The target is a response regulator from Dyella.

Target sequence: MKTVLLVDDNRDVLEVTAFMLEDAGYEVVAAHSSEQALQVASVRPDIGVVVTDLNLKQGMSGIEMGKAMHDEGLKCPMIVMSGDCEPPWEELQSWMRYLPKPFDRKTLLAAITEHA

Starting nanobody, numbered sequentially along the chain: DVQLVESGGGLVQAGGSLRLSCAASGFTFSRFPMYWGRQAPGKGREWVSGISPLGGLIAYASSVKGRFTISRDNAKNTLYLQMNNLKPEDTALYYCAKGKSDDGKSGFGMENLYWGQGTQVTVSS

All structures and binding outcomes described here were computed, not measured.

Round 1 made the edits L57->S/A59->W in the binder's CDR2, and the variant badly underperformed the starting design in silico. L57 had rested against target Q39 and V43, and A59 against target V43 and R44. Afterwards, the binder could not be placed reliably. Serine may have given up nonpolar contact, or tryptophan may have been too bulky, but the effects could not be separated.

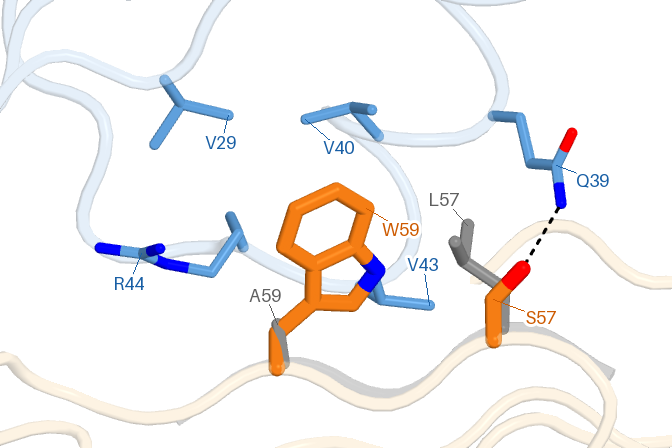
L57->S/A59->W is shown with target V29, Q39, V40, V43 and R44, with old side chains gray, new ones orange and target residues blue. The close-ups each come from a single predicted structure, whose polar contacts are dashed; the discussion ignores those that don't recur across predictions.

Round 2 tried G50->I in CDR2, which the calculation strongly disfavored relative to the start. G50 had only grazed target V43, and with isoleucine no dependable binding arrangement emerged. Glycine has only a hydrogen for a side chain, so there was probably little room for more.

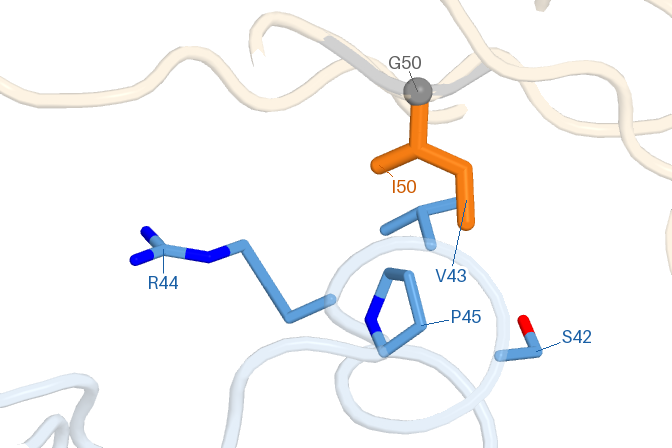
G50->I is shown with target S42, V43, R44 and P45, with the variant laid onto the earlier design's pose.

In round 3, G56->D in CDR2 outperformed the start in silico and was carried forward into the best design so far. Neither glycine nor aspartate made lasting contact with the target, so the contacts did not explain the gain.

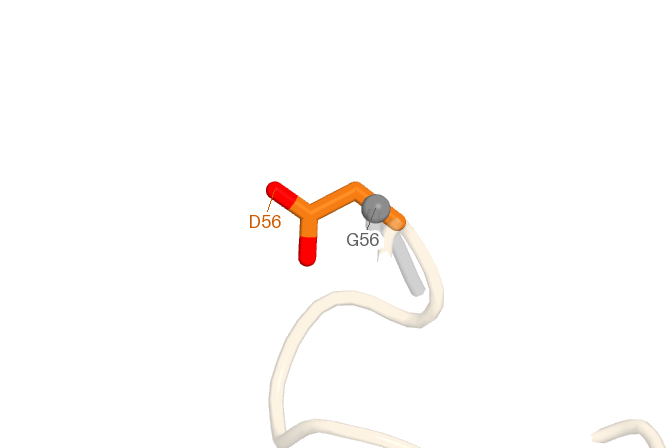
G56->D is shown, with no target residue near enough to draw.

Round 4 introduced D103->Y/E111->R in CDR3 and was predicted to bind worse than the best design so far. Position 103 had no persistent target contact with either side chain. E111 had brushed target G73 and K75, whereas arginine made no stable contact. A positive charge near that lysine may have been unfavorable, although neither edit was tested alone.

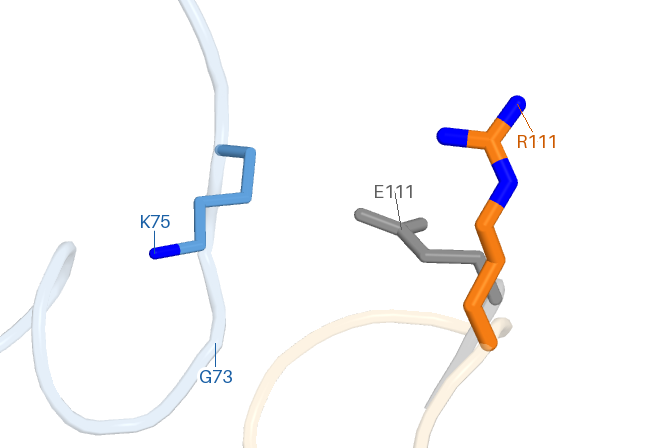
E111->R is shown with target G73 and K75.

The edit in round 5, S106->P in CDR3, was favored by the calculation and kept. Serine had lightly touched target E72, and proline added an equally faint contact with target S42. Because its ring restricts the backbone, proline may have helped by steadying the loop.

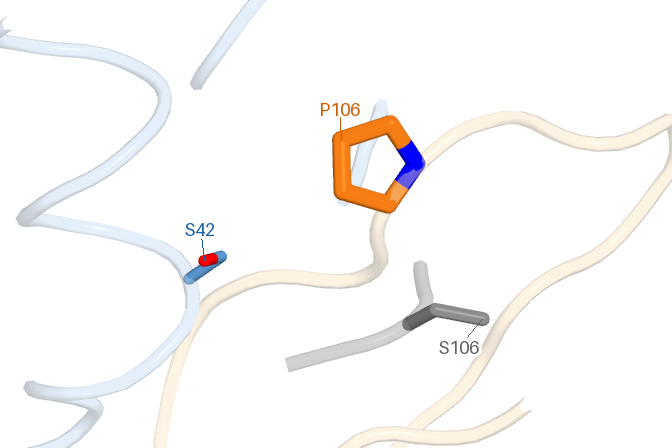
S106->P is shown with target S42, with the old binder laid onto the new pose.

Round 6 tested F108->S in CDR3, which left predicted binding about the same and was not kept. F108 had nestled against target L38, A41, S42, M69, E72 and L74, with a hydrogen bond between its backbone and that of E72. Serine lost the packing but still bonded to that backbone. Meanwhile, binder S101 gained a hydrogen bond to target E72, and binder P106 settled against target L38 and A68. These new contacts may have offset the missing ring.

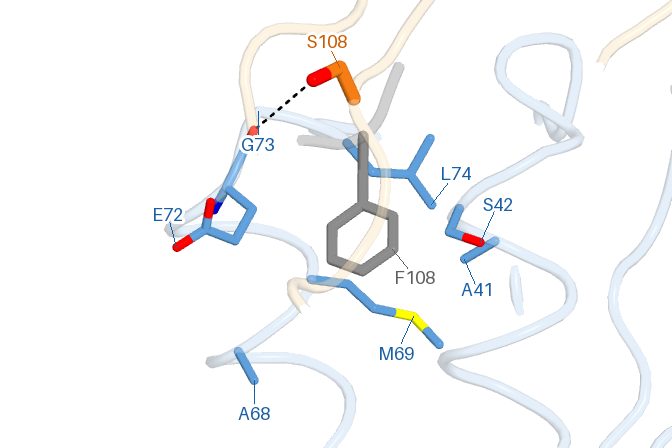
F108->S is shown with target A41, S42, A68, M69, E72, G73 and L74.

Round 7 combined A59->V/N112->Q, in CDR2 and CDR3, and was predicted to bind far worse than the best design so far. In that design A59 lay against target R44, while valine reached target V43 too. N112 had hydrogen-bonded to the backbone of target E72, but the longer glutamine leaned on target G73 instead. Crowding at 59, the lost bond or both could have been responsible.

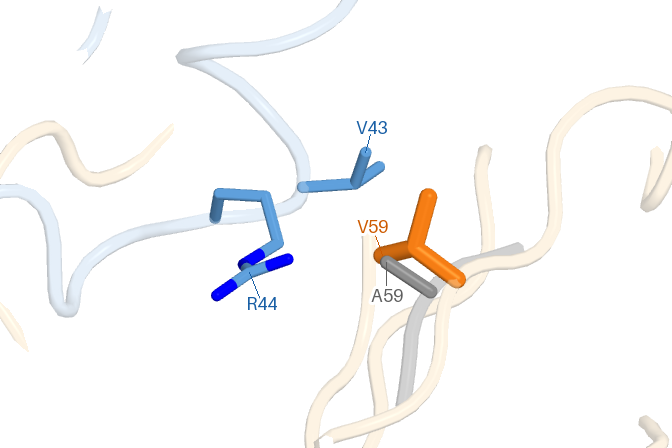
A59->V is shown with target V43 and R44.

In round 8, F108->V underperformed the best design so far in silico. The ring's broad packing and the backbone hydrogen bond gave way to glancing contacts with target A41, P45, E72, G73 and L74, although binder P106 gained contact with target L38. Unlike serine, valine kept no hydrogen bond to target E72 and brought less compensation elsewhere, which may explain their different outcomes.

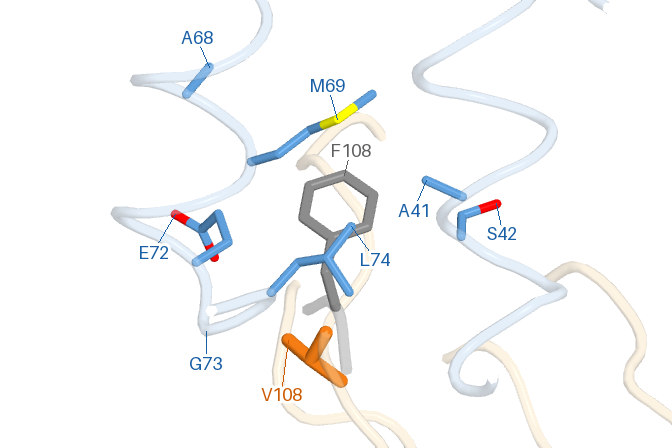
F108->V is shown with target A41, S42, A68, M69, E72, G73 and L74.

Round 9 made the edit G50->N, and the calculation heavily disfavored it. Where glycine had skimmed target V43, asparagine left the binder without a credible placement. A polar and a nonpolar replacement had now behaved alike, suggesting that the difficulty was size or backbone geometry.

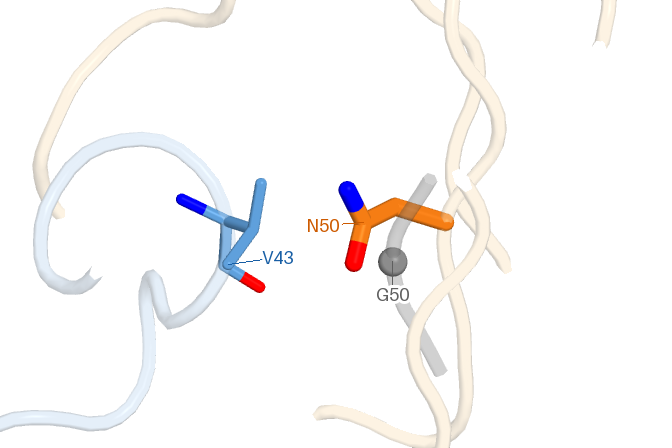
G50->N is shown with target V43.

With L57->Q/G107->L, in CDR2 and CDR3, round 10 was predicted to bind worse than the best design so far. Glutamine only brushed target Q39 and V43, where leucine had fitted closely. G107 had grazed target S42 and E72. Its replacement pressed against E72, while binder K105 lost its contact there. Polar glutamine may have been a poor partner for the nonpolar target V43, though its effect was not isolated.

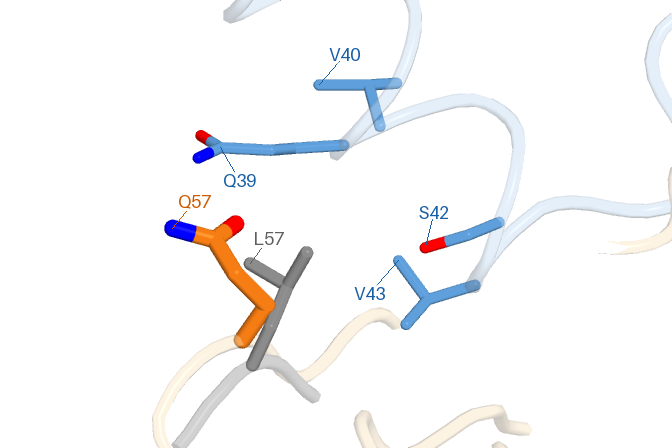
L57->Q is shown with target Q39, V40, S42 and V43.

Round 11 paired P33->E/L57->V, in CDR1 and CDR2, which came out roughly level with the best design so far in silico and was not retained. Glutamate made fuller contact with target S42 than proline had, while valine kept target V43 but lost target Q39. Either a smaller nonpolar residue sufficed at 57, or the edits offset each other.

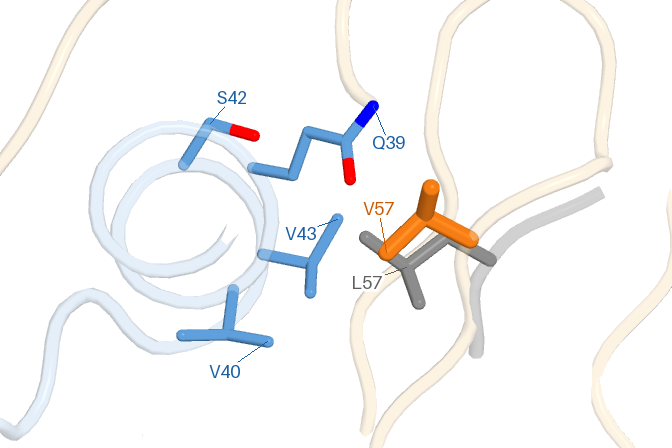
L57->V is shown with target Q39, V40, S42 and V43.

In round 12, Y35->H/S52->T, in CDR1 and CDR2, was disfavored by the calculation. Histidine preserved tyrosine's contacts with target V43 and P45 but lost its hydrogen bond to the backbone of target S42. Threonine sat more snugly against target V43 than serine had. The shorter reach of histidine was a plausible cause, but crowding by threonine could not be excluded.

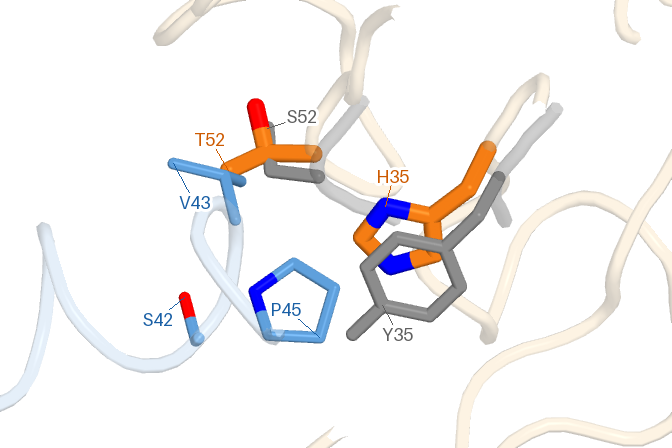
Y35->H/S52->T is shown with target S42, V43 and P45.

Round 13 brought G99->N/G107->I into CDR3, and the pair outperformed the best design so far in silico and was carried forward. Position 99 had no lasting target contact before or after. Isoleucine retained only a faint contact with target E72, losing glycine's with target S42, and binder K105 no longer rested on E72. The contacts did not explain the gain, though replacing glycines might have made the loop less flexible.

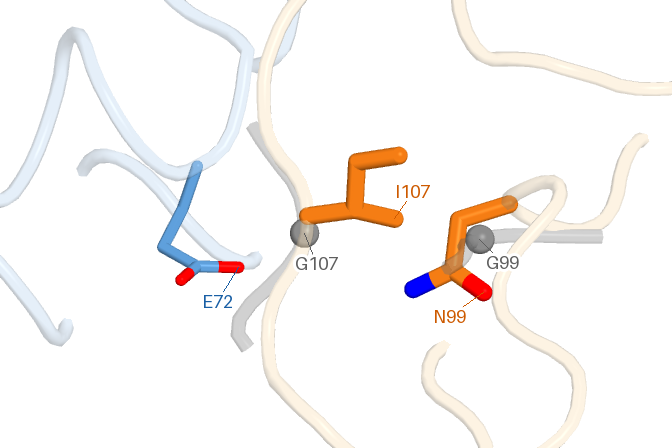
G99->N/G107->I is shown with target E72.

Round 14 applied I107->L/E111->A in CDR3, and the variant was predicted to bind better, becoming the best design so far. Leucine lay firmly against target E72, which isoleucine had only skimmed, and alanine gave up glutamate's slight contacts with target G73 and K75. Elsewhere, binder Y60 gained a backbone hydrogen bond to target R44, and binder P106 closed against target S42. Leucine branches farther from the backbone and may have fitted better, but neither edit could be credited alone.

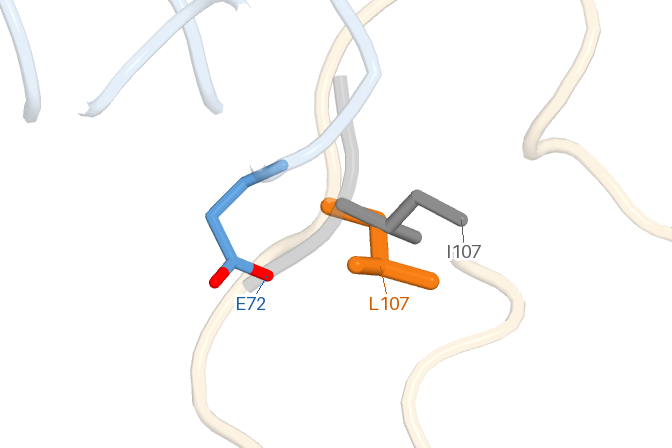
I107->L is shown with target E72.

In round 15, F108->L/G109->P in CDR3 greatly underperformed the best design so far in silico. Of the ring's partners, L108 kept only target L74, meeting target P45 and I47 instead, and its backbone hydrogen bond moved from target E72 to G73. G109 had brushed target P45, G73 and L74, while proline brushed only P45. Binder L107 shifted from target E72 to G73, binder P106 met target L74, and binder Y60 lost its bond to target R44. Together, the edits appeared to have displaced the loop.

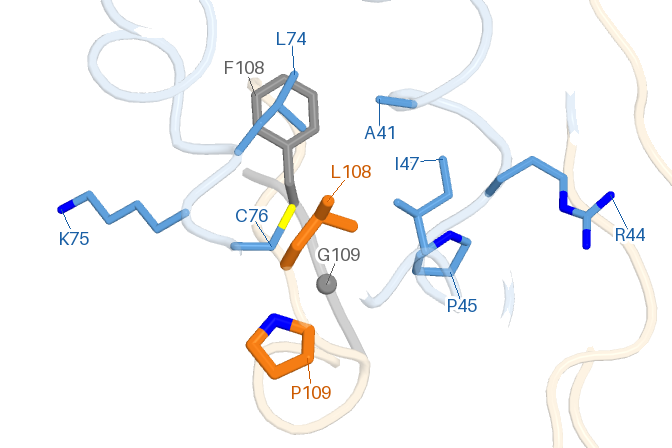
F108->L/G109->P is shown with target A41, R44, P45, I47, L74, K75 and C76, with the old binder laid onto the new pose.

The best design overall came from round 14 and carried G56->D/G99->N/S106->P/G107->L/E111->A. It was predicted to bind far better than the start, with a confidently modelled interface.

Final sequence: DVQLVESGGGLVQAGGSLRLSCAASGFTFSRFPMYWGRQAPGKGREWVSGISPLGDLIAYASSVKGRFTISRDNAKNTLYLQMNNLKPEDTALYYCAKNKSDDGKPLFGMANLYWGQGTQVTVSS

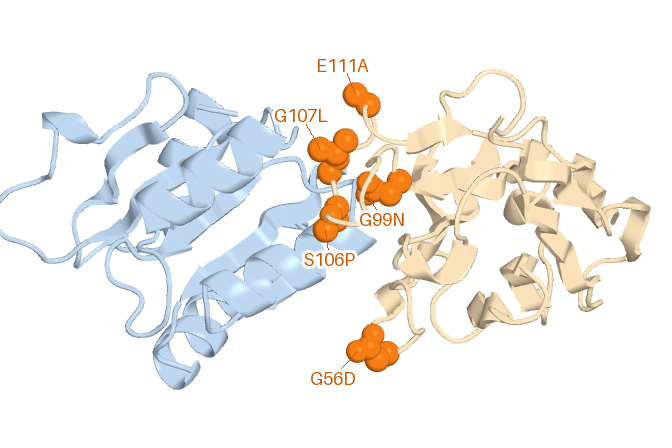
The whole final complex is shown with the target pale blue, the binder pale orange and side chains that differ from the start as orange spheres.

The predictions favored a largely nonpolar binder surface covering the target's helical L38 to V43, the loop from R44 to D46 and the patch around E72, supported by hydrogen bonds to the target's backbone. On the binder, this meant a tyrosine at 35 reaching target S42, a nonpolar residue at 57 against target V43, and phenylalanine at 108, although serine was tolerated there alongside new neighboring contacts. Binder W47, M110 and L113 gathered around target P45, and binder Y60 bonded to target R44, but none was varied.

The calculation also favored binder D56 and P106 individually, and N99, L107 and A111 within paired edits. The clearest things to avoid were a larger residue at 50 and valine at 108. With less certainty, because they came in pairs, the predictions argued against added bulk at 59, polar residues at 57, histidine at 35, arginine at 111, glutamine at 112, and leucine at 108 combined with proline at 109.